Tuning a helical minibinder against a peptidase C39 domain protein

A phenylalanine on a target helix marks this site, with arginines and a lysine nearby and a stretch of strand alongside. The target is a peptidase C39 domain-containing protein from Oxalobacteraceae, and the binder meets it with two helices. The structures and all changes in binding are predictions, with nothing measured.

Target: MWRICLTLLCTLPSAWCAAERPVRSLLEARQEGMIVQQWDNSCAAAALATILTYYKGMTVSEEQVARGMLRRTDPLRVRSRGGFSFLDMKRHVGQLGFDSDGYSGMALEDLAVKTPMIVPLNVRGYNHFVVVRHVGDNKVDIGDPSFGNYAMKRAEFAAKWRGIGFEVGRRREMHE

Starting binder: IEELFDEILEEFNDTFEQLQDQWLAATSGPGSNPELVKELEEMMETVDDLEDEFLAFIQEYFEFMEEEEENN

In silico complex, binder last:
């Protein structure tokens, strides 16, 4: 009788326990409130999904946003250009019922009063879209589709940013 | 021929980026011009459509060239 009890205790499926414990807690904290992109050309989709989900109260995935933009955008063109455009983003949020605005010639002080803002950063000659969450005295808080949330020094940000951005505005159907 | 296709695609990208910069300038700052904004958006859409047609042509060209190599 007692030999059977000991044998049963030793036969627990240890493979299930090992498969349940990925080491990701630091990464999970870094990605809180930011949607990380699934493929190289979807940074705009991840940035929009972040804005819509966490700032506009419309829960969407990167895949849903990317699929939405691809209804009006040829995937060959997205691959050829290395991503989606401001026009692709405007089209899609307009279909979702949101106003949007594009900006140029912004200083950091202009950006500071317009967060959250999607901005392109120059990465090896390509536009990499990130969400600027806050502009502080010494740093810029960024939600990055590639890396999650981090802070960038103001001087480094200013060197990579050419003063343009995209703002998701009010939902048009939100008027009384 | 591939190099020519890449050069033409770069011209499409450059043209689109120039229109987009003008479009952003027209939508921001005081005295925005809604008619200019609409015209620039239509030009950007036209460039997109032409580029899509060219990409479709490139795809057909390489499919044809592969068939010729396999049949010869």
């Amino acid at each position: 009788m007692w030999r059977i009890c000991l044998t049963l205790l030793c036969t627990l499926p240890s493979a299930w326990c090992a498969a349940e414990r990925p080491v990701r807690s630091l990464l999970e904290a870094r990605q809180e409130g930011m949607i990380v992109q699934q493929w190289d050309n979807s940074c705009a989709a991840a940035a929009l999904a972040t804005i819509l989900t966490y700032y506009k109260g419309m829960t969407v995935s990167e895949e849903q946003v990317a699929r939405g933009m691809l209804r009006r955008t040829d995937p060959l063109r997205v691959r050829s250009r290395g991503g989606f455009s401001f026009l692709d983003m405007k089209r899609h949020v307009g279909q979702l019922g949101f106003d949007s605005d594009g900006y140029s010639g912004m200083a950091l002080e202009d950006l500071a009063v317009k967060t959250p803002m999607i901005v392109p950063l120059n990465v090896r000659g390509y536009n990499h879209f990130v969400v600027v969450r806050h502009v502080g005295d010494n740093k810029v808080d960024i939600g990055d589709p590639s890396f999650g949330n981090y802070a960038m020094k103001r001087a480094e940000f200013a060197a990579k940013w050419r003063g343009i951005g995209f703002e998701v505005g009010r939902r048009r159907e939100m008027h009384e | 021929i591939e190099e020519l296709f890449d050069e033409i695609l770069e011209e499409f990208n450059d043209t689109f980026e120039q229109l987009q910069d003008q479009w952003l300038a027209a939508t921001s700052g005081p005295g925005s011009n809604p008619e200019l904004v609409k015209e620039l958006e239509e030009m950007m859409e036209t460039v997109d459509d032409l580029e899509d047609e060219f990409l479709a042509f490139i795809q057909e060209y390489f499919e044809f060239m592969e068939e010729e190599e396999e049949n010869n």

That phenylalanine is the target's Phe86. Below, edited residues are the binder's and the partners they touch are the target's.

The first mutant has asparagine in place of loop residue Ser28, which touches Tyr103 and hydrogen-bonds to Ser104, and glutamine in place of Glu51, which lies against Arg77 and salt-bridges Arg81 from helix 2. With these in place, the binder is predicted to bind better, and this becomes the running best. Asn28 trades Ser104 for the Gly102 backbone, while Gln51 hydrogen-bonds to Ser80 and Arg81. The binder's Asn13 and Glu17 also gain hydrogen bonds, so the benefit may be spread out.

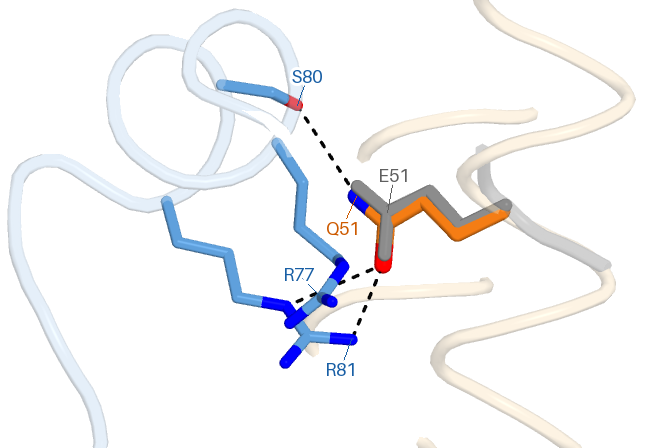
Glutamine in place of Glu51 by Arg77, Ser80 and Arg81, with the old side chain gray, the new orange and target residues blue. Dashes in these pictures mark polar contacts in a single prediction; only those that persist from model to model count as bonds in the text.

Next come serine in place of Glu41 and arginine in place of Glu45, removing helix 2 salt bridges to Lys90 and Arg91 respectively. The pair is predicted to be strongly detrimental relative to the running best, and is dropped. Ser41 only grazes Leu87, and Arg45 puts positive charge beside Arg91, probably a poor match for this basic patch.

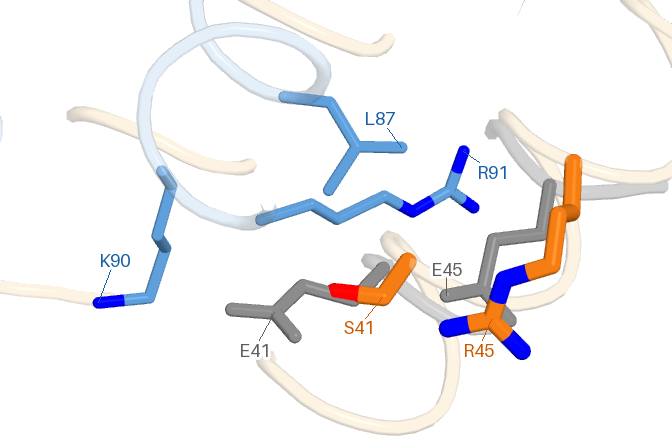
Serine at 41 and arginine at 45, with Leu87, Lys90 and Arg91.

On helix 1, leucine goes in place of Asn13, which touches Arg81 and hydrogen-bonds to the Ser80 backbone, and alanine in place of Glu17, which hydrogen-bonds to Asn127. The modelled complex forms far less readily, so neither stays. Leu13 still meets Arg81, but Ala17 reaches nothing steadily. Neither side chain can hydrogen-bond, which may explain the loss.

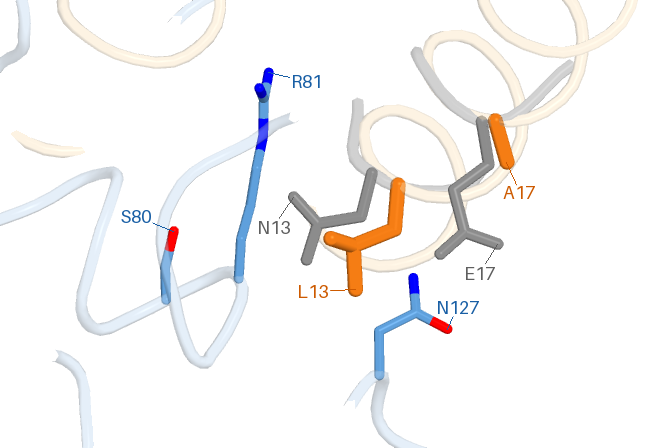
Leucine at 13 and alanine at 17, with Ser80, Arg81 and Asn127.

Another mutant has leucine in place of Phe16, which rests on Arg81 and Ser85 from helix 1, and tyrosine in place of Glu45, the partner of Arg91. Predicted binding is much worse, and the running best stands. Leu16 loses Ser85, and Tyr45 lies against Leu87 and Arg91 without a salt bridge. Either loss could matter.

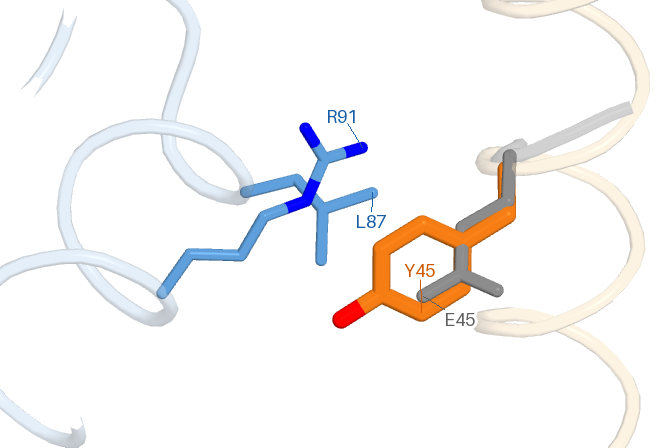
Tyrosine in place of Glu45, with Leu87 and Arg91.

Now tryptophan goes in place of Gln20, which touches Phe86 and hydrogen-bonds to its backbone, and arginine in place of Leu24, which nestles against Phe86, Gly102 and Ile164. These helix 1 edits are expected to harm binding greatly, and are discarded. No reliable binding arrangement emerges, so I can only infer that added bulk or charge suits this greasy spot badly.

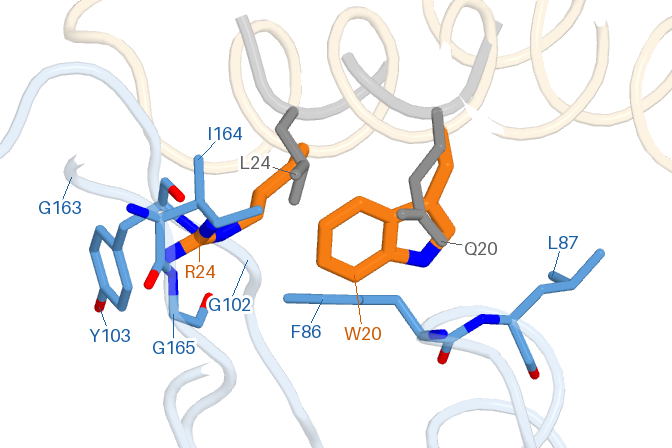
Tryptophan at 20 and arginine at 24, laid onto the earlier pose near Phe86, Gly102 and Ile164.

On helix 2, aspartate goes in place of Glu45, paired with Arg91, and asparagine in place of Asp48, which salt-bridges Arg77, Arg81 and Arg91 but sits near Asp88. The complex is predicted to form more readily, giving a new running best. Asp45 keeps its salt bridge, while Asn48 touches Arg77 and hydrogen-bonds to Arg81. Relieving repulsion from Asp88 may outweigh the lost bridges, though the binder's Trp23 and Glu41 also gain contact with Leu87.

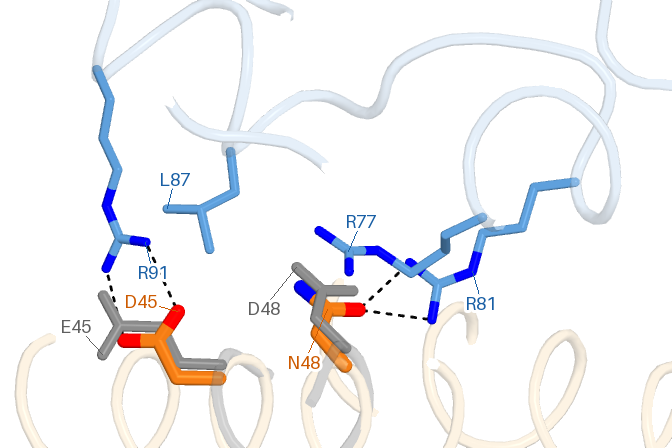
Aspartate at 45 and asparagine at 48, with Arg77, Arg81, Leu87 and Arg91, the old binder laid onto the new pose.

Then comes glutamine in place of Thr27, which by now just brushes Gly102 from helix 1, with alanine in place of Glu60, a helix 2 residue lacking a steady partner. With both in place, predicted binding improves, and both are carried forward. Gln27 lies against Gly102 and hydrogen-bonds to its backbone, while Ala60 makes no lasting contact. Glutamine's longer reach is the likelier cause, though it is not tested alone.

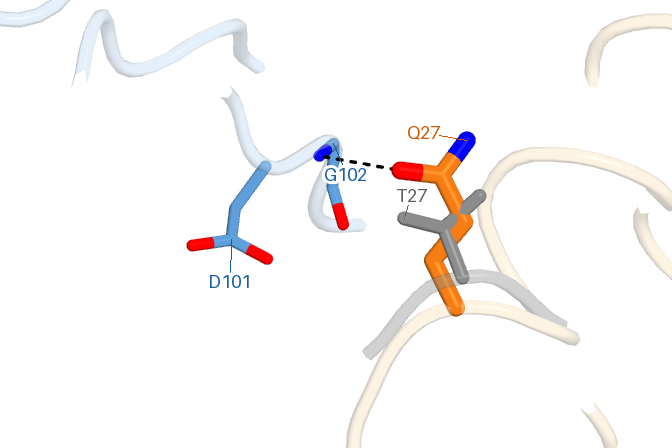
Glutamine in place of Thr27, with Asp101 and Gly102.

Alanine in place of Asp49 and glutamate in place of Leu50 alter helix 2 positions with no persistent target contact. The edits are predicted to be roughly neutral, and are not kept. The new side chains also stay clear of the target, presumably why little changes.

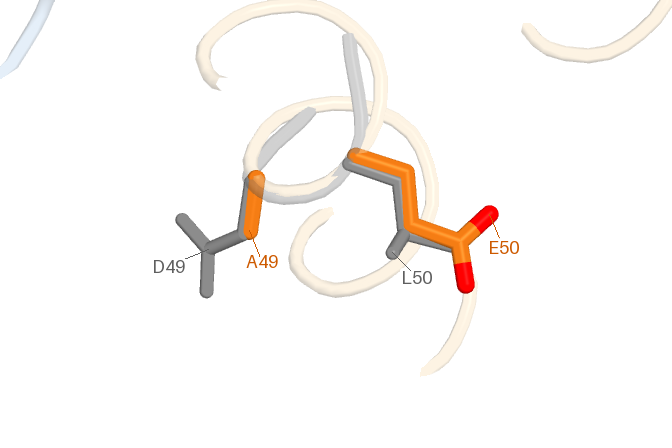
Alanine at 49 and glutamate at 50, with no target residue close enough to draw.

Back on helix 1, lysine goes in place of Glu17, now salt-bridged to Arg162, and glutamate in place of Leu24, the neighbour of Phe86 and Ile164. The computed complex forms much less readily, and the mutant is set aside. Its placement is too uncertain to read contacts from. Lysine may repel Arg162, and glutamate would bring charge into a nonpolar patch.

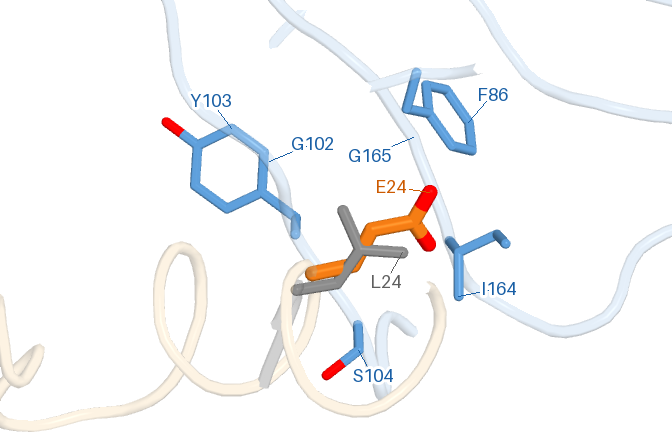
Glutamate in place of Leu24, laid onto the earlier pose near Phe86, Gly102 and Ile164.

The next mutant has glutamate in place of Gln20, the partner of Phe86, and valine in place of Ile58, off the interface on helix 2. It is predicted to bind about as well, so the running best stays. Glu20 preserves both the packing and the backbone hydrogen bond, suggesting that shape and an accepting oxygen matter more here than charge. Val58 remains off the interface.

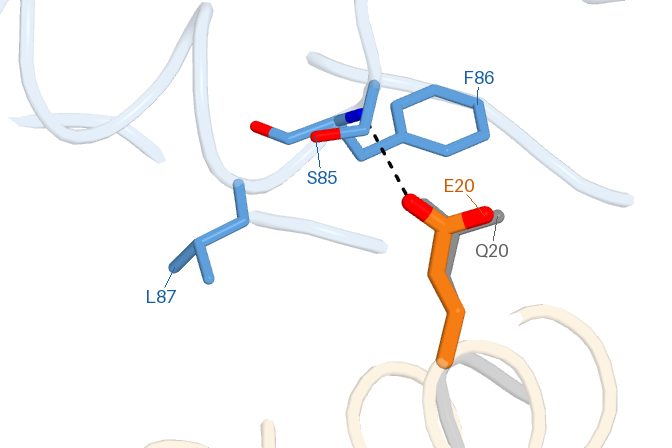
Glutamate in place of Gln20, with Ser85, Phe86 and Leu87.

Glutamine then goes in place of Asn28, which touches Tyr103 and hydrogen-bonds to Gly102, and phenylalanine in place of Asn48, which touches Arg77 and hydrogen-bonds to Arg81. Relative to the running best, this is predicted to be very damaging, and neither is kept. The packing survives, but both hydrogen bonds go, as does the one from the binder's Gln51 to Arg81. Short polar side chains seem to fit these positions better.

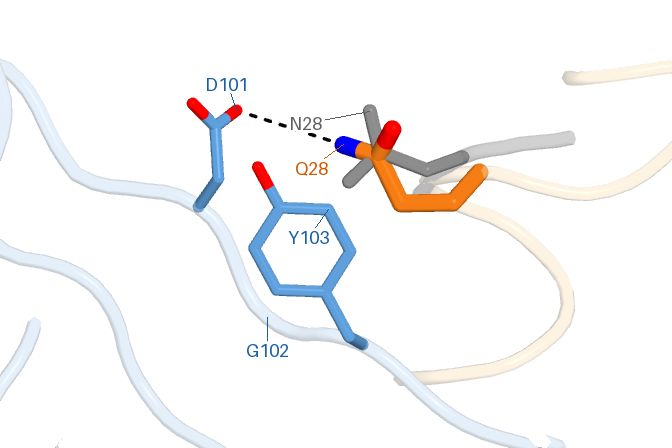
Glutamine in place of Asn28, with Asp101, Gly102 and Tyr103.

Next, arginine goes in place of Leu24, beside Phe86, and lysine in place of Leu55, which leans on Leu76, Arg77 and Ser80 from helix 2. The complex is expected to form far less readily, and both are dropped. The model finds no trustworthy pose. Plausibly, swapping nonpolar contacts for positive charges on an already basic surface is costly.

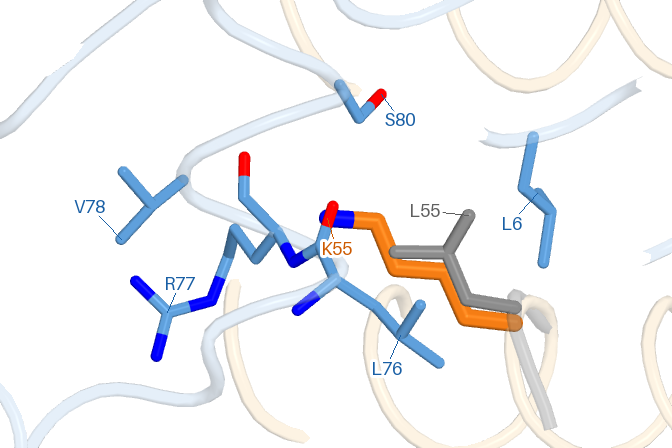
Lysine in place of Leu55, laid onto the earlier pose near Leu76, Arg77 and Ser80.

Another helix 1 mutant has glutamate in place of Phe12, which skims Arg81, and tyrosine in place of Leu24, against Phe86, Gly102 and Ile164. With these, predicted binding is far weaker, and the running best holds. Glu12 has no steady partner, and Tyr24 trades Gly102 for Ser104. The binder's Gln20 loses Phe86 and its Asn13 loses the Ser80 hydrogen bond, as if the larger ring displaces the helix.

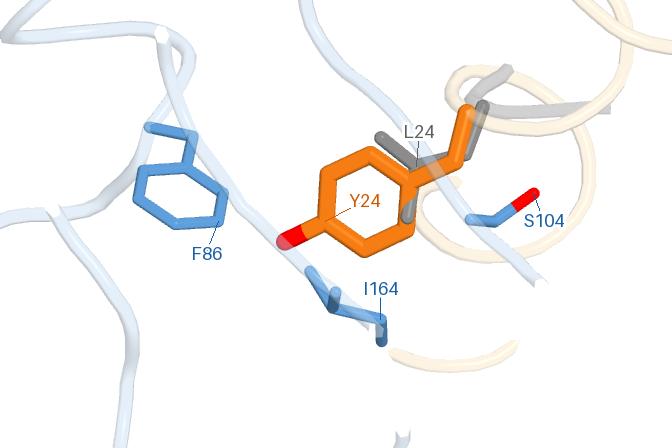
Tyrosine in place of Leu24, with Phe86, Ser104 and Ile164, the old binder laid onto the new pose.

Tyrosine in place of Phe12 comes with leucine in place of Val47 on helix 2, both old residues only glancing off Arg81. The pair is predicted to be about neutral, and is not adopted. Neither replacement holds a target contact, so those light touches seem dispensable.

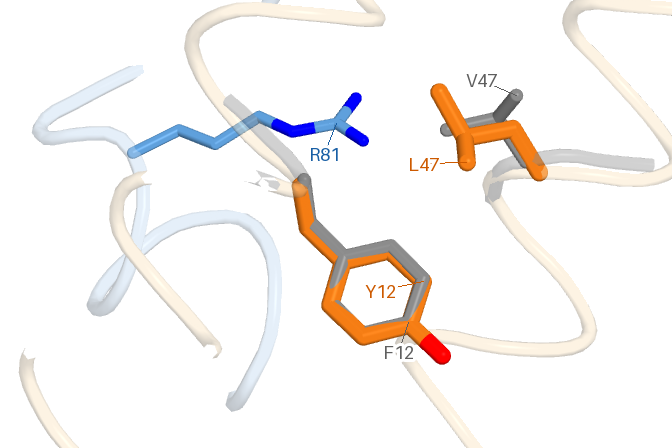
Tyrosine at 12 and leucine at 47, with Arg81.

Leucine then goes in place of both Phe12, at the edge of Arg81, and Phe16, against Arg81 and Ser85. The modelled complex forms less readily, and the edits are left behind. Leu12 makes no steady contact and Leu16 again loses Ser85. The binder's Asn13 and Gln20 lose their backbone hydrogen bonds and its Gln51 slips off Arg77, so the rings may help seat the helices.

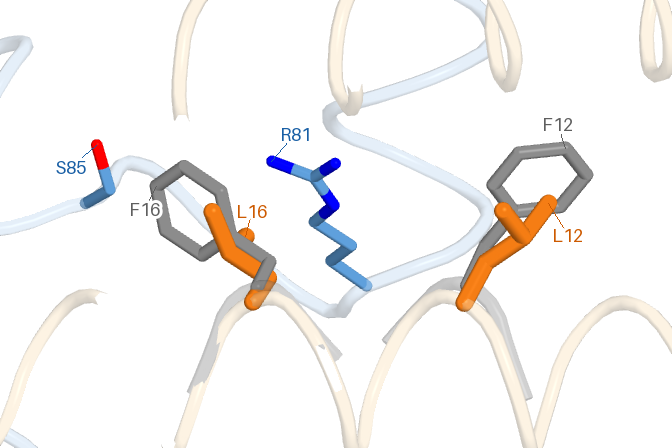
Leucine at 12 and 16, with Arg81 and Ser85.

The best design overall carries Gln27, Asn28, Asp45, Asn48, Gln51 and Ala60. It is predicted to bind far better than the start, with a confidently modelled interface.

Final binder: IEELFDEILEEFNDTFEQLQDQWLAAQNGPGSNPELVKELEEMMDTVNDLQDEFLAFIQAYFEFMEEEEENN

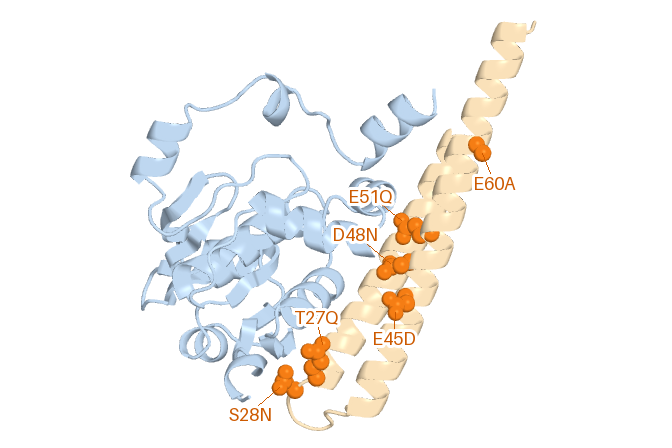
The final complex, target pale blue and binder pale orange, with side chains that differ from the start as orange spheres.

Since the edits come in pairs, single-position lessons remain inferences. The predictions favor nonpolar binder residues at the main packing sites: Leu24 and Trp23 by the target's Phe86, Phe16 on Arg81 and Ser85, Met44 on Leu87, and Leu55 by Leu76. Around them, they favor hydrogen bonds to the target's backbone, from Asn13 to Ser80, glutamine or glutamate at 20 to Phe86, and Gln27 and Asn28 to Gly102.

The modelled interface pairs acids at binder positions 17 and 21 with Arg162, at 41 and 45 with Lys90 and Arg91, and at 52 with Arg77, yet favors neutral amides at 48 and 51, facing Arg81. The predictions argue against adding positive charge to this face, placing charge or an aromatic ring at 24, shrinking Phe16, or trading hydrogen bonds for greasy bulk.